Client: How does this 82-residue minibinder sit on its target, a dTDP-4-dehydrorhamnose 3,5-epimerase family protein from Elioraea tepidiphila?

Target: MTLSFHATSVPGVLVATGPGGADGGPEPIYAAGDAPPTLRGRLARVELFRLAGQGALRGLYRAPDQVMLRCVQGRVWAVAVDLRAESPAFRRSVGVELTVSGPGLVVPAGCAHGFVALAERTTVLRFAAAEASGSGLRWDDPALAVAWPVTSVMVAPEERAFPGFVAPG

Starting design: RTLVEVLRARAAGEPLEIEYLTLESIDDDGDLVLTAEFDDGSAFRLVGRPRPEPDSDDPDVQVIDFRLAALLRGNERFDLDD

Computed backbone of the complex, before any changes:
Amino acid sequence: MTLSFHATSVPGVLVATGPGGADGGPEPIYAAGDAPPTLRGRLARVELFRLAGQGALRGLYRAPDQVMLRCVQGRVWAVAVDLRAESPAFRRSVGVELTVSGPGLVVPAGCAHGFVALAERTTVLRFAAAEASGSGLRWDDPALAVAWPVTSVMVAPEERAFPGFVAPG
Amino acid sequence: RTLVEVLRARAAGEPLEIEYLTLESIDDDGDLVLTAEFDDGSAFRLVGRPRPEPDSDDPDVQVIDFRLAALLRGNERFDLDD
Repeated sequence: MTLSFHATSVPGVLVATGPGGADGGPEPIYAAGDAPPTLRGRLARVELFRLAGQGALRGLYRAPDQVMLRCVQGRVWAVAVDLRAESPAFRRSVGVELTVSGPGLVVPAGCAHGFVALAERTTVLRFAAAEASGSGLRWDDPALAVAWPVTSVMVAPEERAFPGFVAPG
Repeated sequence: RTLVEVLRARAAGEPLEIEYLTLESIDDDGDLVLTAEFDDGSAFRLVGRPRPEPDSDDPDVQVIDFRLAALLRGNERFDLDD
């Protein structure tokens, strides 16, 4: 059982790919031999997100520690946005389509993440550190200018109230 | 219980590192069935049950509560629960 972790244009944001297979079969989540060392012991808290319709959007979440996202039903477009002021990718984003038996997305501390459903019934698992807590940011903040591949979004009530990004300094 | 807490609680003696983690299935209630294989070759079946997030009324976000369900040896399963 093998997973590969591939760098993106945002430092520390990684795409995890497995051997692939038929939908509904066992899905490799983690393999220590190929994983970055920072991921060991960090897949402690697991949250399940149900996205009822195409265009349902969650985020953005600014987690204090590394997270891993997996789509286990349906399809999502998942994003990571670099909020690290000293990063060469500050305020840039990457997006990846996540599917059942498809890739996973690893997002490091200092980045925000979110996802939007591309299918009618979609389920996302978020793996995080046990003691992590975080904050929210507007999905549509013009300073971050995340490119979402949908024309209409449905945002959870509490997340419509997320603040905008305030740049340091 | 978090995934790490459950796995650490079942390690015999020295702490064990996860070598592989596999999602086997999600049932209609949202229960997750996982297999964790450790660096000493031991393997366990875990069951994760969705629970309401304590500080949220959002029914679409749930936290998974894990327990060890079985010890796996080759193709055999040795149940650890009632």

Consultant: All structures and binding effects here are computed, with no experimental measurement behind them. The binder's first strand pairs through backbone hydrogen bonds with target Glu27, Ile29, Tyr30 and Ala32, and its fourth pairs with target Val46 and Leu48. Its first helix rests on target Ala44, while acidic loop residues reach target Arg40, Arg45 and Arg58. Edits are numbered on the binder, and each mutant is compared with the parent, the best design so far.

Client: What does Leu3His/Ile26Leu do?

Consultant: Predicted binding is greatly reduced. In the parent, helix residue Leu3 lies against target Ala44, and first-strand Ile26 against target Val72. Histidine is more polar and leucine branches differently, so either might fit poorly, but the mutant has no reliable pose to check.

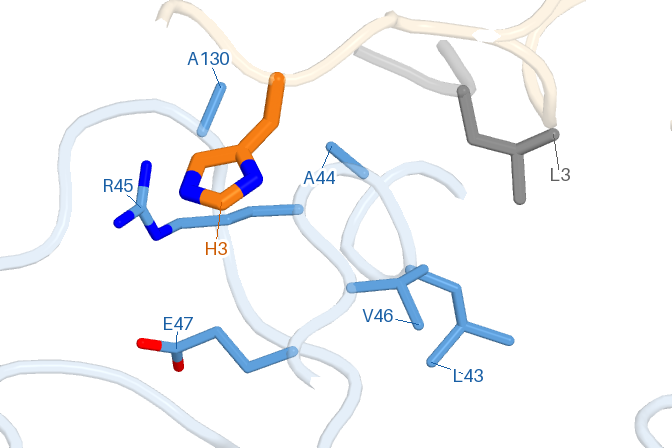
Leu3His, overlaid on the parent's pose near target Leu43, Ala44 and Val46, with the old side chain gray, the new one orange and target residues blue. Here and below, any dashes link polar atoms that lie close in one sampled model; the description keeps to bonds found in a majority of the models.

Client: And Leu21Met/Asp60Glu/Val63Ala?

Consultant: It scores far below the parent. Leu21 normally covers target Ile29, loop residue Asp60 meets target Arg50, and fourth-strand Val63 touches target Arg45. These modest changes disturb both pairing strands at once, though the placement is too uncertain to show which matters.

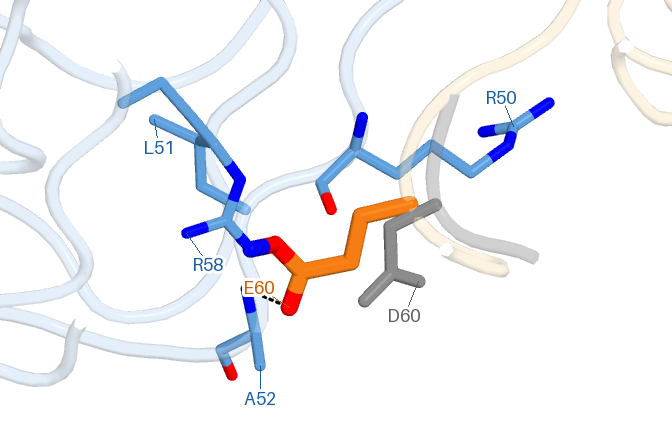
Asp60Glu near target Arg50 and Arg58.

Client: What about Ala11Phe/Gln62Phe?

Consultant: Predicted binding is improved, and this becomes the parent. Gln62, in the fourth strand, offered only backbone bonding to target Leu48. Phe62 keeps that and lays its ring against target Leu48 and Arg50, although binder Val63 loses target Arg45. Helix position 11 has no lasting contact either way, so the added packing is the likelier explanation.

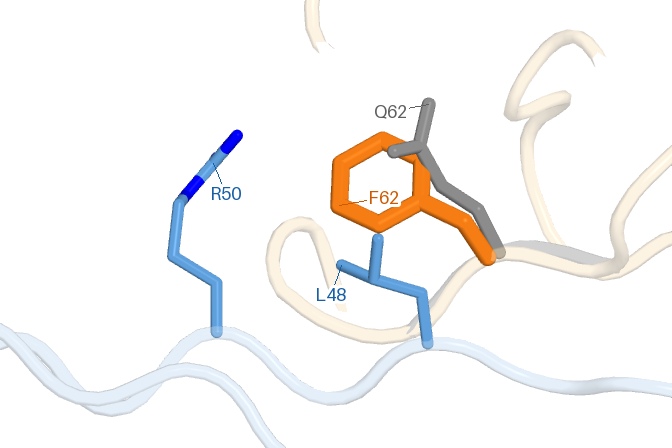
Gln62Phe beside target Leu48 and Arg50.

Client: How does Glu19Phe/Leu23Asn fare?

Consultant: The predicted effect is strongly negative. Phe19 adds packing against target Tyr30, Ala32 and Leu43. Further along the first strand, however, Asn23 gives up leucine's backbone bond to target Glu27 and its cover of target Ile29. Binder Leu3 also leaves target Ala44. I suspect these losses outweigh the new ring.

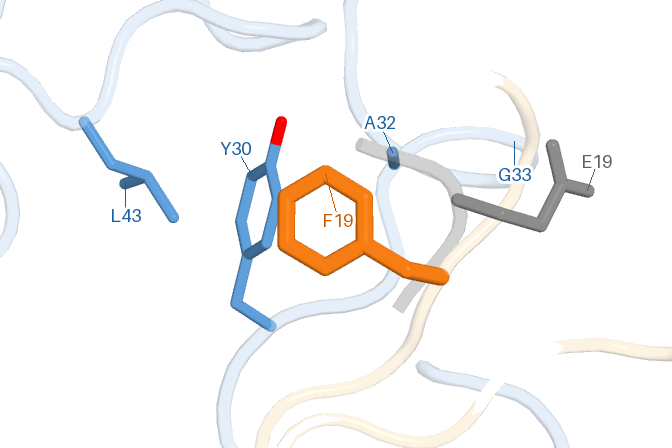
Glu19Phe among target Tyr30, Ala32 and Leu43.

Client: And Leu3Arg/Val4Ala?

Consultant: Predicted binding is much weaker. Both helix residues originally rest on target Ala44. Adding a charge at one and shrinking the other plausibly spoils that small nonpolar contact, but no dependable pose emerges.

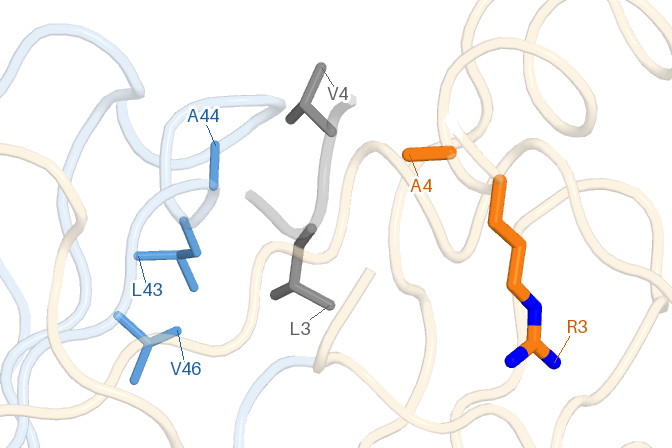
Leu3Arg/Val4Ala, overlaid on the parent's pose near target Leu43, Ala44 and Val46.

Client: What happens with Glu17Tyr/Pro59Leu/Val61Ala?

Consultant: This mutant scores well below the parent. Loop residue Glu17 formed a salt bridge with target Arg40, whereas neutral tyrosine only grazes target Gly41. Leu59 loses proline's faint touch on target Arg50 and may loosen its loop. Ala61 still meets target Phe49, with less side chain to offer. Any of these could contribute.

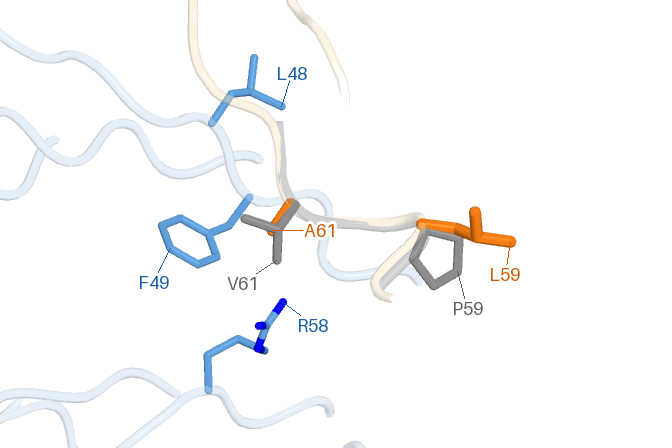
Val61Ala/Pro59Leu near target Leu48, Phe49 and Arg58.

Client: What about Val4Thr/Tyr20Arg?

Consultant: Predicted binding is stronger, so both edits are carried forward. Thr4, similar in shape to valine, stays on target Ala44. First-strand Arg20 only brushes target Ala31, where tyrosine packed. Meanwhile binder Leu3 and Ile18 gain target Leu43, and Ile18 forms a backbone bond with target Gly41. The benefit may come from this resettling of neighbours.

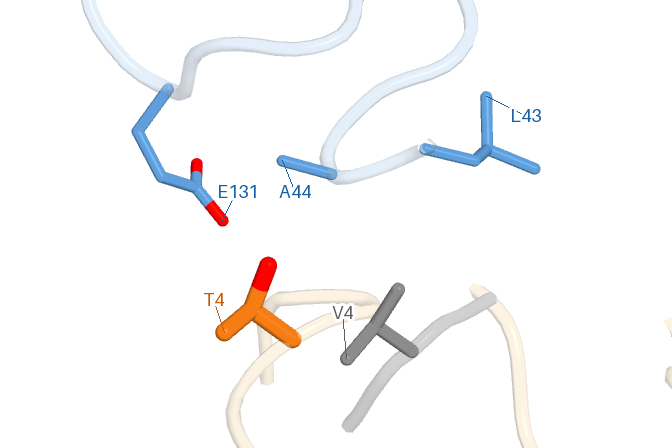
Val4Thr near target Leu43, Ala44 and Glu131.

Client: And Glu17Thr/Ile18Pro?

Consultant: Predicted binding is reduced. Thr17 touches target Arg40 but cannot form the salt bridge. Pro18, which has no backbone amide hydrogen, loses the bond to target Gly41 and the packing on target Leu43. Binder Leu21 also leaves target Phe127, and small gains elsewhere apparently do not compensate.

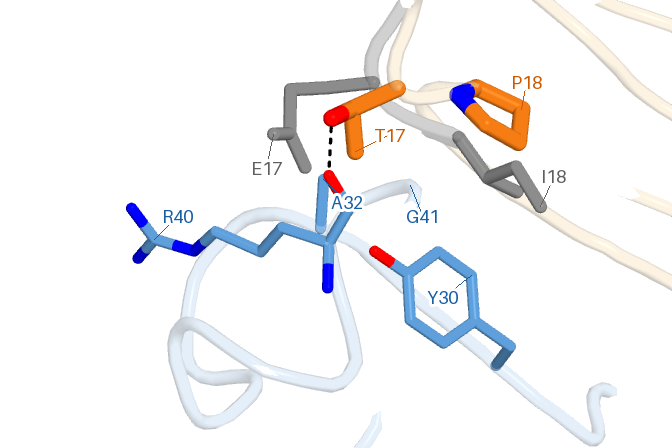
Glu17Thr/Ile18Pro near target Tyr30, Ala32, Arg40 and Gly41, with the parent overlaid on the new pose.

Client: What does Leu21Phe/Phe62Trp/Ile64Leu give?

Consultant: A strongly negative predicted effect. The parent's Leu21 fits against target Ile29, Leu43 and Phe127, its Phe62 against target Leu48 and Arg50, and its Ile64 against target Val46 and Leu48. All three stay hydrophobic, so size or shape may be responsible, though there is no trustworthy pose to confirm it.

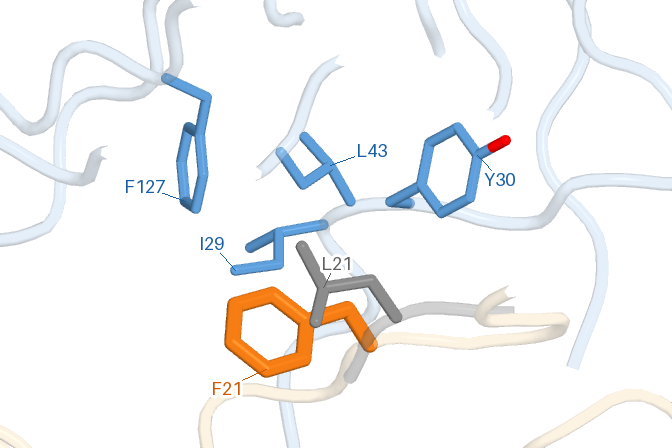
Leu21Phe near target Ile29, Tyr30, Leu43 and Phe127.

Client: How about Glu19Ile/Arg20Gln/Asp60Arg?

Consultant: It scores far below the parent. Ile19 packs against target Ala32, and Gln20 against target Met1. Arg60 gains salt bridges to target Glu158 and Glu159, but loses the backbone bond to target Arg50 and approaches the like-charged target Arg58. Binder Leu3 and Ile18 also come off target Leu43. New salt bridges need not pay for what they displace.

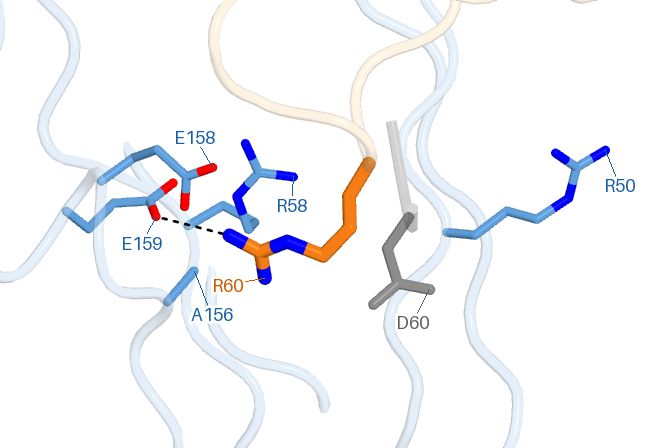
Asp60Arg among target Arg50, Arg58, Glu158 and Glu159.

Client: And Leu21Glu/Leu23Gln/Gly30Met?

Consultant: Predicted binding is far weaker. The binder adopts a different pose, with no edited residue holding a steady contact. Both leucines covered target Ile29, and burying charged or polar groups there is probably costly. Second-strand Gly30 lay close to target Leu48 and Arg50, where methionine might also crowd.

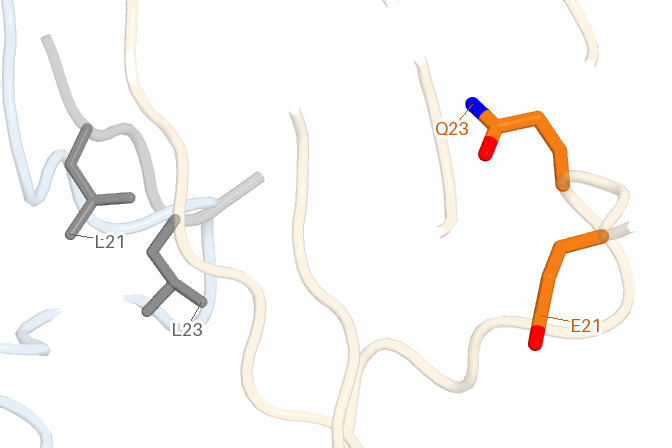
Leu21Glu/Leu23Gln, with the parent overlaid on the new pose and no target residue near enough to draw.

Client: What about Leu32Val/Val47Asp?

Consultant: The predicted effect is positive, making this the new parent. Shortening second-strand Leu32 removes its contact with target Leu125, which binder Leu23 now picks up. Third-strand position 47 has no steady contact before or after. The contacts do not clearly explain the gain.

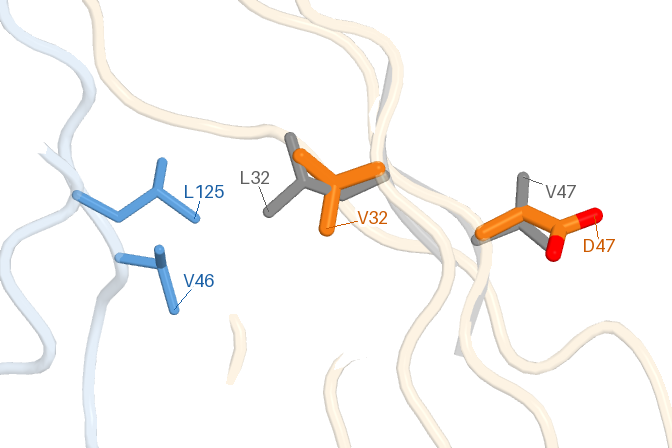
Leu32Val/Val47Asp, with target Val46 and Leu125.

Client: And Ser56Thr/Asp79Pro?

Consultant: Predicted binding is essentially unchanged, and the parent stays. Threonine retains serine's hydroxyl and the loop's hydrogen bond to target Glu158. Position 79, in the fifth strand, does not engage the target in either form.

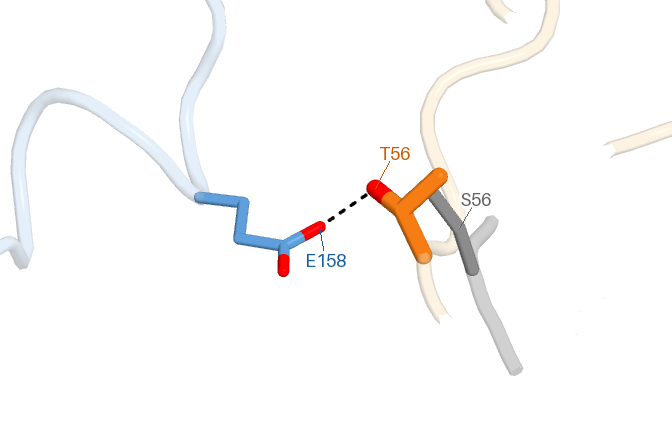
Ser56Thr beside target Glu158.

Client: How does Leu21Ser/Leu34Gln do?

Consultant: Predicted binding is sharply reduced, with no convincing pose. Serine is too small and polar to replace leucine against target Ile29, Leu43 and Phe127. Second-strand Leu34 only skimmed target Val46 and Phe127, but glutamine there might also unsettle the binder's fold.

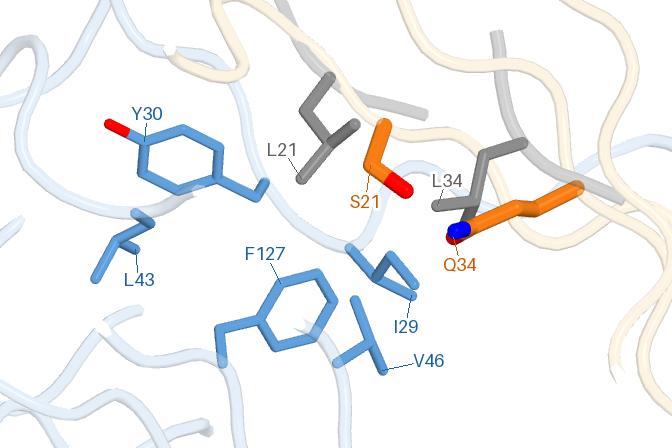
Leu21Ser/Leu34Gln near target Ile29, Leu43, Val46 and Phe127.

Client: What about Leu3Met/Asp28Asn/Phe66Thr?

Consultant: The mutant scores far below the parent. Met3 loses target Leu43, and loop residue 28 switches its hydrogen bond from target Arg50 to Arg121. Fourth-strand Thr66 bonds to the backbone of target Ala44 but forfeits the ring's packing on target Val46. Binder Glu17 loses its salt bridge too, so the damage seems widespread.

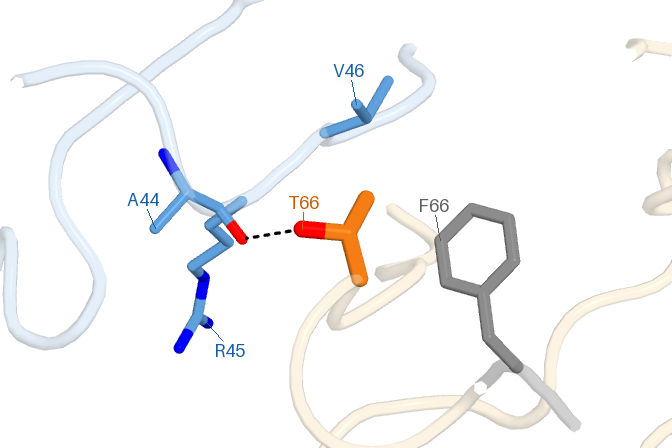
Phe66Thr near target Ala44, Arg45 and Val46, with the parent overlaid on the new pose.

Client: And Leu16Ile/Ser56Thr/Arg77Glu?

Consultant: Predicted binding is improved, and all three edits enter the parent. Thr56 again keeps the bond to target Glu158. Loop position 16 and fifth-strand position 77 make no lasting target contact, and binder Leu21 actually loses target Leu43. Since Ser56Thr appeared earlier without benefit, the other edits may act indirectly, but the contacts leave this unexplained.

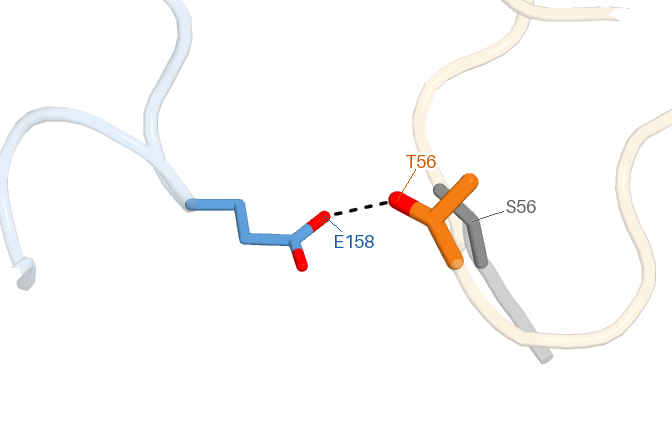
Ser56Thr and target Glu158.

Client: What does Leu21Phe/Asp58Ser/Ile64Gly do?

Consultant: Predicted binding is much weaker. Phe21 keeps its strand pairing and adds packing on target Tyr30. However, Ser58 drops the loop's salt bridge to target Arg58, and Gly64 has no side chain to cover target Val46 and Leu48. The pose shifts, and binder Leu3 and Thr4 lose their hold on target Ala44. Phe21 itself may not be the cause.

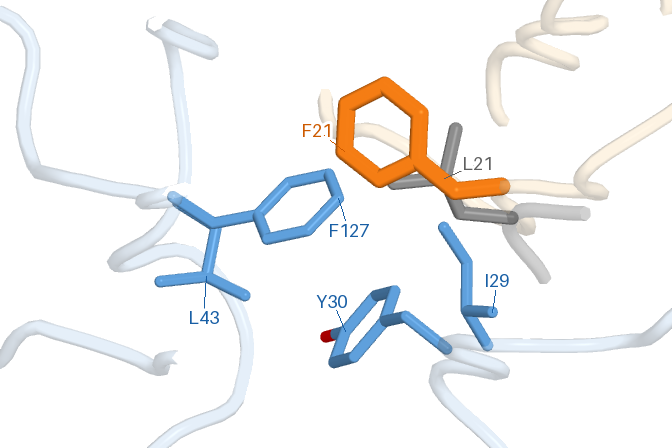
Leu21Phe among target Ile29, Tyr30, Leu43 and Phe127.

Client: And Thr4Val/Ile26Val/Phe62Gln?

Consultant: The predicted effect is negative. Val4 still contacts target Ala44 and Glu131, though without the hydroxyl suited to bonding with the target backbone. Val26 keeps target Val72 but no longer reaches target Leu125. Gln62 loses the packing on target Leu48 and Arg50, which supports the ring's value without isolating it.

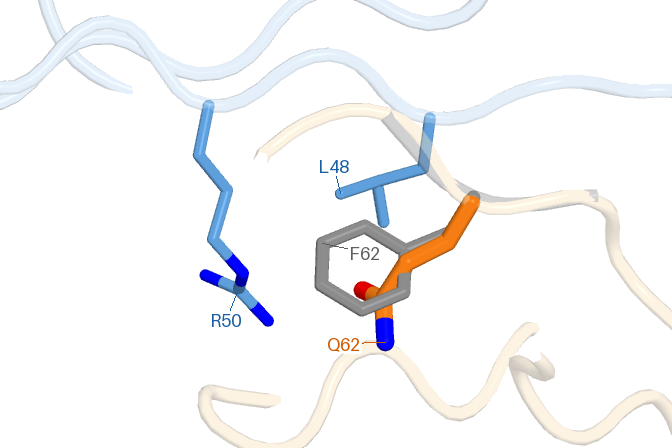
Phe62Gln beside target Leu48 and Arg50.

Client: Which design is best overall?

Consultant: The parent carrying Val4Thr/Ala11Phe/Leu16Ile/Tyr20Arg/Leu32Val/Val47Asp/Ser56Thr/Gln62Phe/Arg77Glu. Its predicted binding is far stronger than the starting design's, and its interface is modelled with confidence.

Final design: RTLTEVLRARFAGEPIEIERLTLESIDDDGDVVLTAEFDDGSAFRLDGRPRPEPDTDDPDVFVIDFRLAALLRGNEEFDLDD

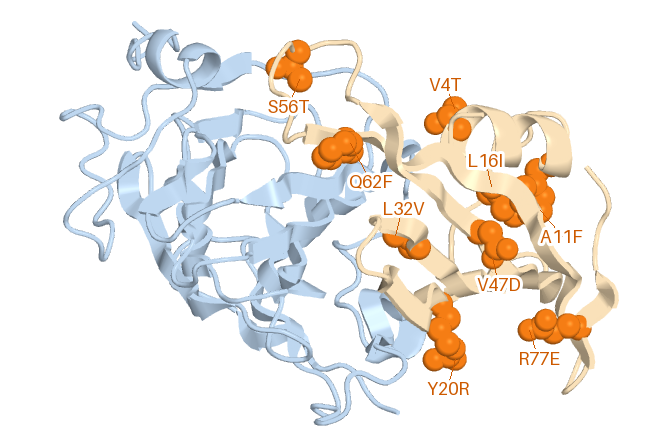
The whole final complex, with the target pale blue, the binder pale orange and side chains that differ from the start as orange spheres.

Client: So what does this target want from a binder?

Consultant: The predictions favor two paired strands backed by well-fitting hydrophobic side chains. On the binder's first strand, that means Leu21 and Leu23 over target Ile29, Phe127 and Leu125, with Ile26 reaching target Val72. On the fourth, it means Val61 against target Phe49, Phe62 across target Leu48 and Arg50, and Ile64 and Phe66 over target Val46. Binder Leu3, Thr4 and Ile18 hold the stretch from target Gly41 to Ala44.

Around that core, they favor acidic binder residues, Glu17 facing target Arg40 and Asp58 and Asp60 facing target Arg58, plus a hydroxyl at binder position 56 for target Glu158. They disfavor polar replacements for binder Leu3, Leu21 and Leu23, proline at 18, arginine at 60 and stripping side chains from the fourth strand. Even hydrophobic swaps at 3, 21 and 64 appear only in mutants with much weaker predicted binding. Because every mutant combines edits, each single-position preference remains an inference.